Scientist: A helical tyrosine stands out at this site on UPF0297 protein YrzL, with an aspartate and several arginines nearby. The target sequence is: MSSFDKTMKFNFSDDSAETNVNEVLITVYDALQEKGYNPINQIVGYLLSGDPAYIPRHRDARNLIRKLERDELIEELVKSYLEQHKEA

The starting antibody Fv, with heavy (HC) and light (LC) chains each numbered sequentially, is: VH: EVQLVQSGAEVKKPGASVKVSCKASGYTFATHDIHWVRQAPGQGLEWIGGILPIIDQTYYRRKFQGRVTMTADTSTSTVYMELSSLRSEDTAVYYCARRFVDPDLGRAYFDYWGQGTLVTVSS VL: DVQVTQSPSSLSASVGDRVTITCRSSQSSDDDDDINDLSWYLHKPGKAPQLLIYDASIRASGVPDRFSGSGSGTDFTLTISSLQPEDFATYYCLQLFGLSGTFGQGTKVEIK

A model of the two together, with the target as the first chain:
Amino acid sequence: MSSFDKTMKFNFSDDSAETNVNEVLITVYDALQEKGYNPINQIVGYLLSGDPAYIPRHRDARNLIRKLERDELIEELVKSYLEQHKEA
Amino acid sequence: EVQLVQSGAEVKKPGASVKVSCKASGYTFATHDIHWVRQAPGQGLEWIGGILPIIDQTYYRRKFQGRVTMTADTSTSTVYMELSSLRSEDTAVYYCARRFVDPDLGRAYFDYWGQGTLVTVSS
Amino acid sequence: DVQVTQSPSSLSASVGDRVTITCRSSQSSDDDDDINDLSWYLHKPGKAPQLLIYDASIRASGVPDRFSGSGSGTDFTLTISSLQPEDFATYYCLQLFGLSGTFGQGTKVEIK
Repeated sequence: MSSFDKTMKFNFSDDSAETNVNEVLITVYDALQEKGYNPINQIVGYLLSGDPAYIPRHRDARNLIRKLERDELIEELVKSYLEQHKEA
Repeated sequence: EVQLVQSGAEVKKPGASVKVSCKASGYTFATHDIHWVRQAPGQGLEWIGGILPIIDQTYYRRKFQGRVTMTADTSTSTVYMELSSLRSEDTAVYYCARRFVDPDLGRAYFDYWGQGTLVTVSS
Repeated sequence: DVQVTQSPSSLSASVGDRVTITCRSSQSSDDDDDINDLSWYLHKPGKAPQLLIYDASIRASGVPDRFSGSGSGTDFTLTISSLQPEDFATYYCLQLFGLSGTFGQGTKVEIK
């Protein structure tokens, strides 16, 4: 159980939500690549449009990414990017 | 109310290009795909491709790859389809259509269509 | 390459007739991407196509209940239970596969 008092570095003691997003995005990335898409283009298209057709049903990727709210996905991406670059 | 209004009829010679416009209103333009479909005389409907306006992301039927270019202008809520190296078999009525995705089912369909633009390619 | 075949290519019918049109794709997606992303359109010369049915069986807003759709996988059916004068038109199915689509070749319904 982490304290919520960290101010300069965001170190969460419970990473289960971030881990779930990461697992979903990796599966979605792999599914897109296997179907011959540029995975970044398709994920960005989905995030901006909300159209699940940007994500194939291959490997159940469409259903997986839809289980997460798009703002939740964006939040985790921003947190992950800032955590990485804040330490650099 | 959703409306798609297309530019007027065009007459072109073989080898030229044509650029058809589709002006959208009544919905959030930038975040909904616009697709293009044509019908040549005596033929059925043929899907050409589509564009997501906010990032200019396009996808074209392979048959048209290399000859078609779709662009969007979000400041005017207008999509353009340009078809180059025109041939007589490109004579058709060209339609734009909005791709709508049912938010509950995640299923897509073309719910609103432009009025069509006749492009005639003749010598 | 997905091919979509409608049957019949044309038919002659009278007002009040039951009309059935079938749509068959050459293959389902390996991951079922295009199952139930089938839609049906009505098209009259000089008019834009009009959505009738989406998700194989759901009527679009304002479409009369004489139109119904069914099917899954690779085989789909549009039924008009009692043909009306305004129903003489060409009908198309559209199979969406991801962001792309393929129309059937069309079925022309003519007055007998």

How do they meet?

Colleague: The structures are predictions, and every change in binding is computed from them rather than measured. That tyrosine, target Tyr54, lies against HC Leu52, HC Tyr59 and LC Leu99, and hydrogen-bonds to HC Asp33. HC Arg99 forms a salt bridge with target Asp51. Each trial is compared with the parent, the best design so far.

Scientist: HC Thr31 grazes target Leu48 and Ser49. What does T31F do?

Colleague: Predicted binding is about unchanged. The phenylalanine cannot be placed reliably, so whether its ring uses the nearby leucine is unclear.

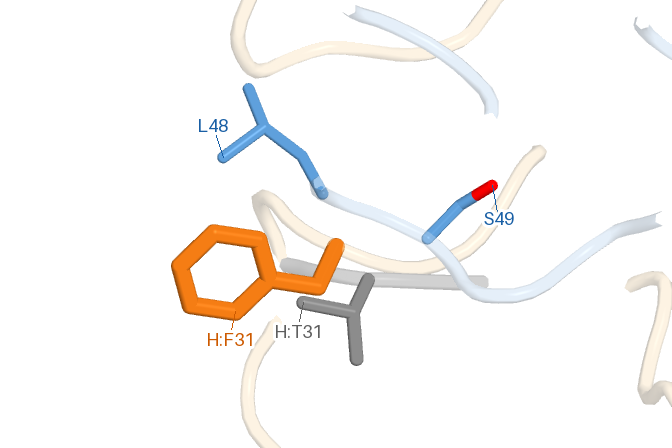
HC T31F beside target Leu48 and Ser49, with the old side chain gray, the new one orange and target residues blue. Here and below, any dashes link polar atoms that lie close in one sampled model; a bond that most other predictions lack is treated as absent in the text.

Scientist: LC Asp31 rests against target Arg57 and His58 and hydrogen-bonds to the latter's backbone. What about D31H?

Colleague: It is expected to make little difference. The histidine's position is uncertain.

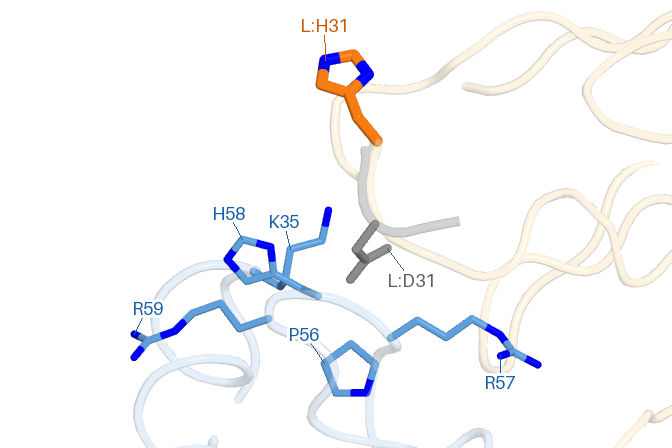
LC D31H overlaid on the parent's pose, near target Pro56, Arg57 and His58.

Scientist: And LC D31V, whose side chain cannot make that hydrogen bond?

Colleague: It is computed to be neutral too. Valine makes no consistent target contact, which suggests the aspartate's contacts contribute little.

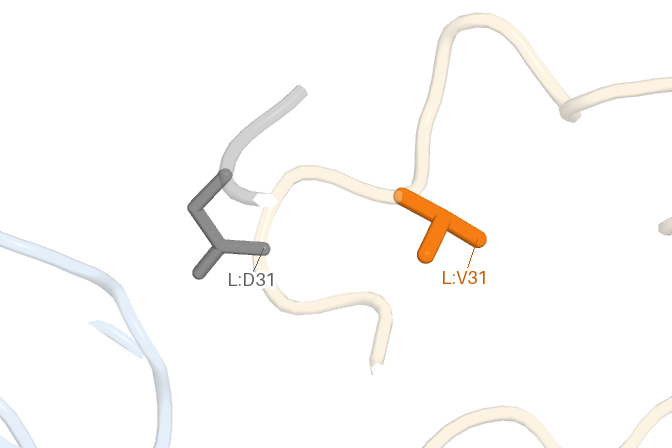
LC D31V with the parent overlaid on the new pose and no target residue close enough to draw.

Scientist: Back at HC Thr31, on the edge of target Leu48 and Ser49, how does T31L fare?

Colleague: It is predicted to weaken binding. No dependable geometry shows why, but placing one hydrophobic residue near another is apparently not enough.

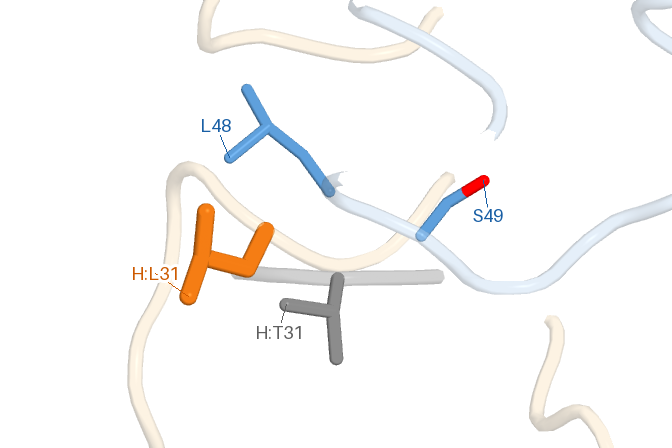
HC T31L beside target Leu48 and Ser49.

Scientist: HC Gln57 hydrogen-bonds to target Gln42. What if Q57E turns the amide into an acid?

Colleague: Predicted binding stays about level. Glutamate has a similar shape and can still accept hydrogen bonds, though its placement is too uncertain to say this one survives.

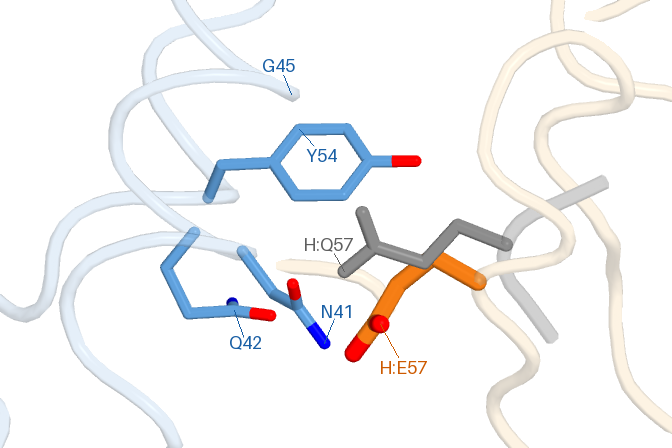
HC Q57E among target Asn41, Gln42, Gly45 and Tyr54.

Scientist: HC Ile55 brushes target Val44, Gly45 and Leu48. What comes of I55R?

Colleague: It is expected neither to help nor to hurt. Arginine lies along target Val44 and Leu48 and hydrogen-bonds to Asn41. Elsewhere, HC Gln57 meets target Tyr54, and the HC Leu105 backbone bonds to target Arg66. The cost of pulling a flexible, charged side chain out of water may cancel these gains.

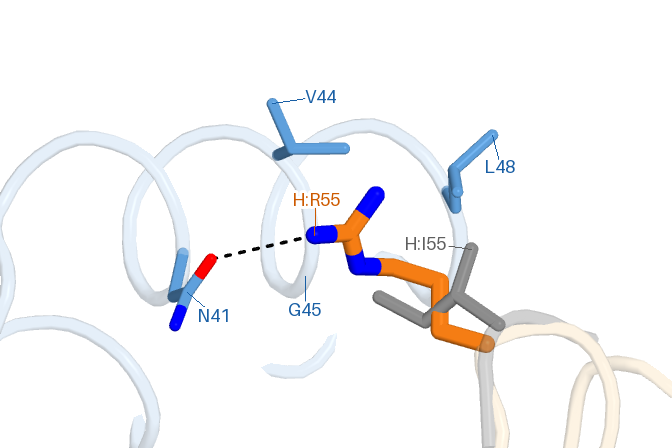
HC I55R with target Asn41, Val44, Gly45 and Leu48.

Scientist: HC Leu105 only just reaches target Arg66 in the parent. What about L105I?

Colleague: It is computed to be neutral. The new arrangement is unclear, but swapping isomers at so marginal a contact plausibly matters little.

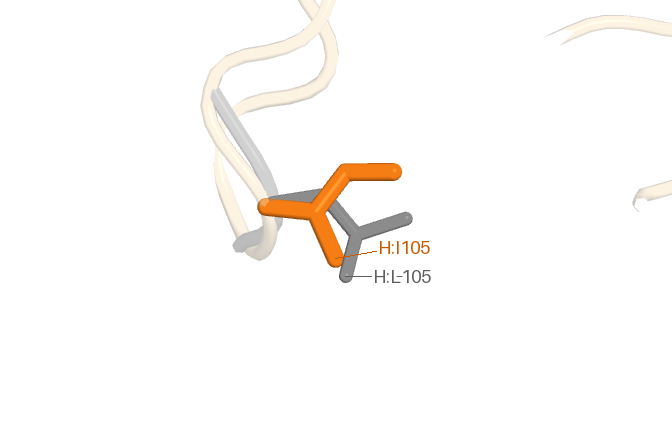
HC L105I overlaid on the parent's pose, with no target residue close enough to draw.

Scientist: HC T31H puts a polar ring where threonine skims target Leu48 and Ser49. What happens?

Colleague: It is expected to hurt, with no reliable structure to explain it. Since phenylalanine is tolerated, size alone cannot be the reason. The starting design remains the parent.

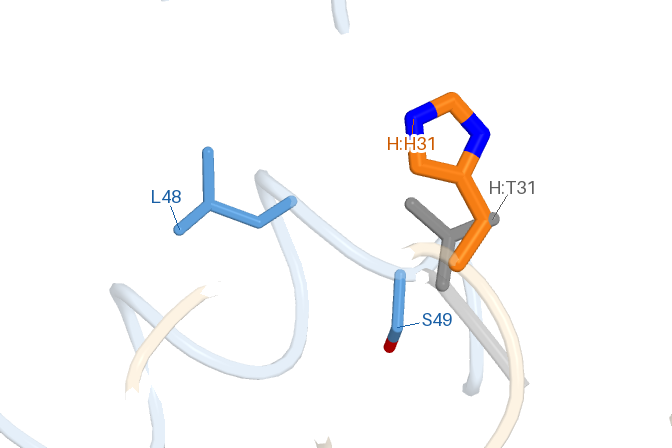
HC T31H beside target Leu48 and Ser49.

Scientist: HC Tyr59 sits against target Tyr54. How does Y59R compare?

Colleague: It is predicted to strengthen binding, and this variant becomes the parent. The arginine makes only a glancing contact with target Tyr37. HC Gln57 now leans on target Tyr54, while LC Asp31 loses its packing against target Arg57. A local rearrangement may be responsible, but these contacts do not clearly explain the gain.

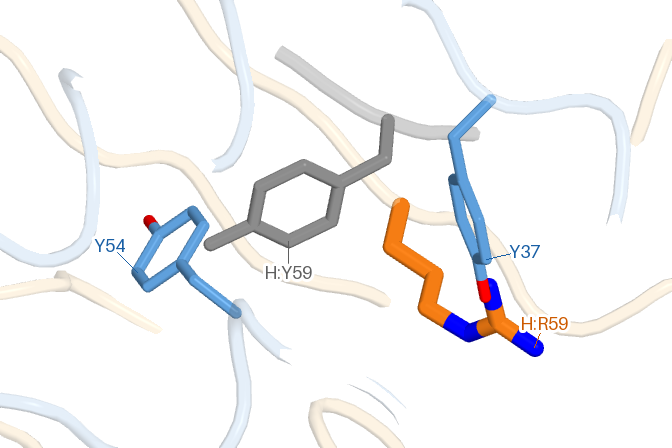
HC Y59R with target Tyr37 and Tyr54.

Scientist: HC Leu52 covers target Gly45, Ser49 and Tyr54. What does L52D do?

Colleague: Predicted binding is greatly reduced. The aspartate has no trustworthy placement, but it probably gives up the leucine's nonpolar packing and puts a charge on a patch with no opposite charge to meet it.

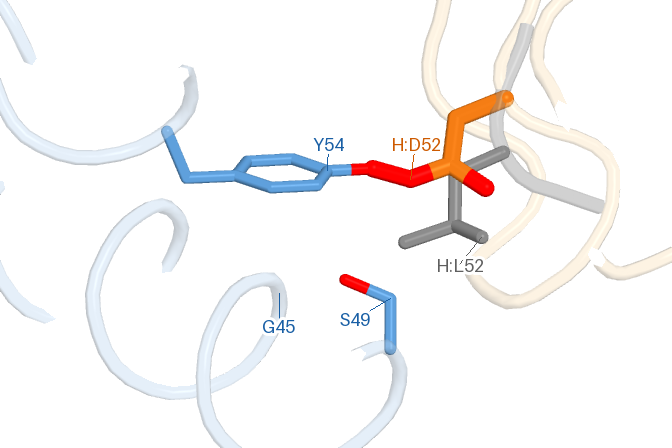
HC L52D with target Gly45, Ser49 and Tyr54.

Scientist: LC Leu99 nestles against target Ala53 and Tyr54. And L99W?

Colleague: It is computed to be strongly unfavorable. Where the tryptophan would sit is uncertain; its broad, rigid rings may simply not fit.

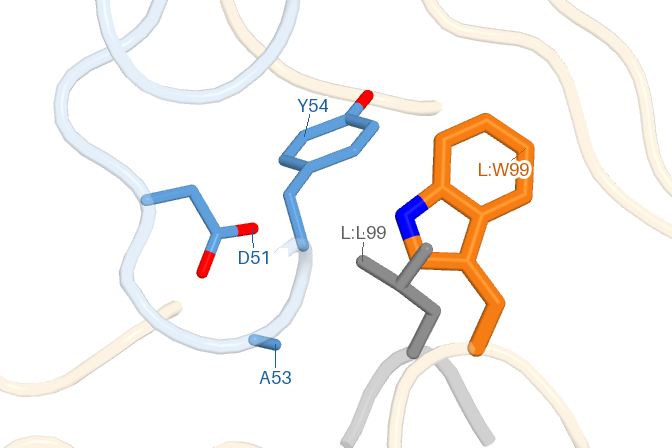
LC L99W near target Asp51, Ala53 and Tyr54.

Scientist: HC Gly106, in the third heavy-chain binding loop, lightly contacts target Pro52 and Arg66. What follows from G106D?

Colleague: Predicted binding is improved, so it joins HC Y59R in the parent. The aspartate rests on target Pro52 and forms salt bridges with Arg57 and Arg62. The LC Ile35 backbone also gains a hydrogen bond to target Arg57. The likely reason is charge complementarity: those two arginines, which face the like-charged HC Arg107 in the starting design, now share an acidic partner.

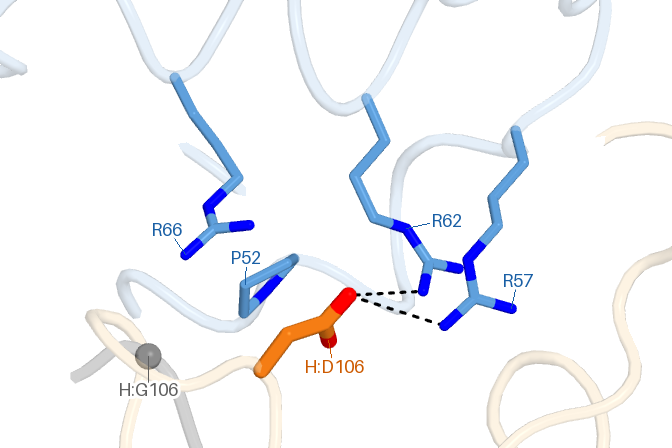
HC G106D with target Pro52, Arg57, Arg62 and Arg66.

Scientist: LC Leu99 still lies on target Ala53 and Tyr54. What about L99R?

Colleague: It is predicted to weaken binding. Arginine keeps both contacts and adds a hydrogen bond to target Tyr54, but forms no salt bridge. That bond may not repay the cost of partly burying a charge.

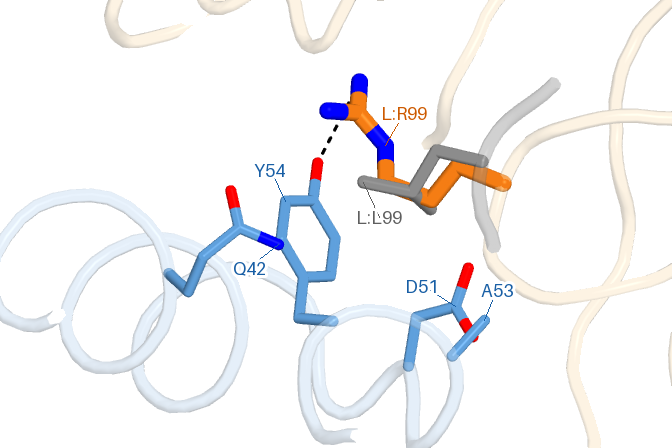
LC L99R near target Gln42, Asp51, Ala53 and Tyr54.

Scientist: HC Asp33 hydrogen-bonds to target Tyr54 and sits close to target Asp51. How does D33N fare?

Colleague: It is computed to be favorable and is carried forward. Asparagine keeps the hydrogen bond while dropping the negative charge, probably relieving repulsion from target Asp51. HC Gln57 also gains a hydrogen bond to target Tyr54, and LC Asp33 pairs backbone to backbone with target Arg57.

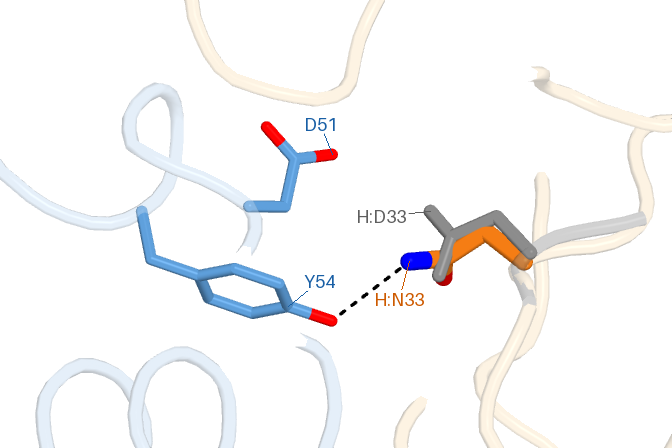
HC D33N with target Asp51 and Tyr54.

Scientist: In this parent, LC Leu99 contacts just target Tyr54. What does L99M give?

Colleague: Predicted binding is essentially unchanged, so leucine stays. Methionine reaches target Asp51, Ala53 and Tyr54, and HC Pro103 meets target Gly50. Compared with tryptophan and arginine, a flexible, uncharged side chain seems acceptable here, though the extra contacts bring no evident benefit.

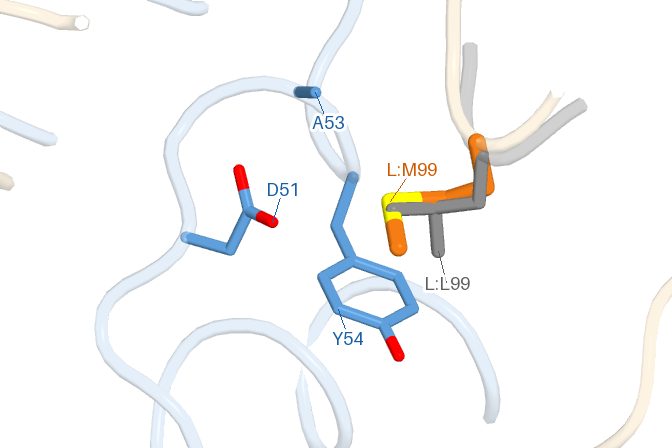
LC L99M with target Asp51, Ala53 and Tyr54.

Scientist: Next door, LC Gly98 grazes target Ala53. What about G98L?

Colleague: It is expected to hurt badly. Leucine presses against target Tyr37, Ala53 and Tyr54. HC Leu52 gains packing with target Tyr54, while HC Thr31 loses it with target Leu48. The contacts alone do not explain so large a drop. The added bulk may shift the binder, or the loop may need glycine's backbone freedom.

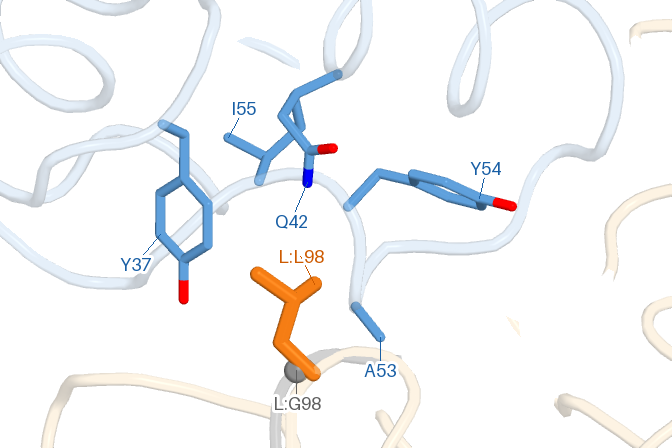
LC G98L among target Tyr37, Gln42, Ala53, Tyr54 and Ile55.

Scientist: Which design comes out best overall?

Colleague: The one carrying HC Y59R, G106D and D33N. Its predicted binding is greatly improved over the start, with moderate confidence in the modelled interface. Its sequence is: VH: EVQLVQSGAEVKKPGASVKVSCKASGYTFATHNIHWVRQAPGQGLEWIGGILPIIDQTRYRRKFQGRVTMTADTSTSTVYMELSSLRSEDTAVYYCARRFVDPDLDRAYFDYWGQGTLVTVSS VL: DVQVTQSPSSLSASVGDRVTITCRSSQSSDDDDDINDLSWYLHKPGKAPQLLIYDASIRASGVPDRFSGSGSGTDFTLTISSLQPEDFATYYCLQLFGLSGTFGQGTKVEIK

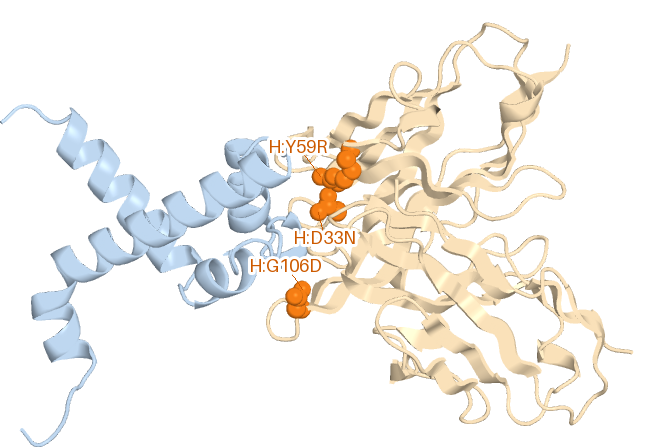
The whole final complex, with the target pale blue, the binder pale orange and side chains that differ from the start as orange spheres.

Scientist: So what does this target want from a binder?

Colleague: The predictions favor matching its charges locally. That means an acid at HC 106 for target Arg57 and Arg62 and, near target Asp51, a neutral amide at HC 33 alongside the HC Arg99 salt bridge.

They also favor surrounding target Tyr54 with both polar and nonpolar partners. In the final model, HC Asn33, Gln57 and Arg59 all hydrogen-bond to it, although the Arg59 bond is absent when that mutation first appears. Leucine at LC 99 supplies packing, and methionine serves about as well. HC Leu52, Ile54 and Ile55 provide a hydrophobic face for the target helix at Leu48 and Ser49.

The predictions argue against aspartate at HC 52, tryptophan or arginine at LC 99, leucine in place of LC Gly98, and leucine or histidine at HC 31. They give no reason to add contacts for their own sake: a side chain's charge and shape appear to matter more than how much of the target it touches.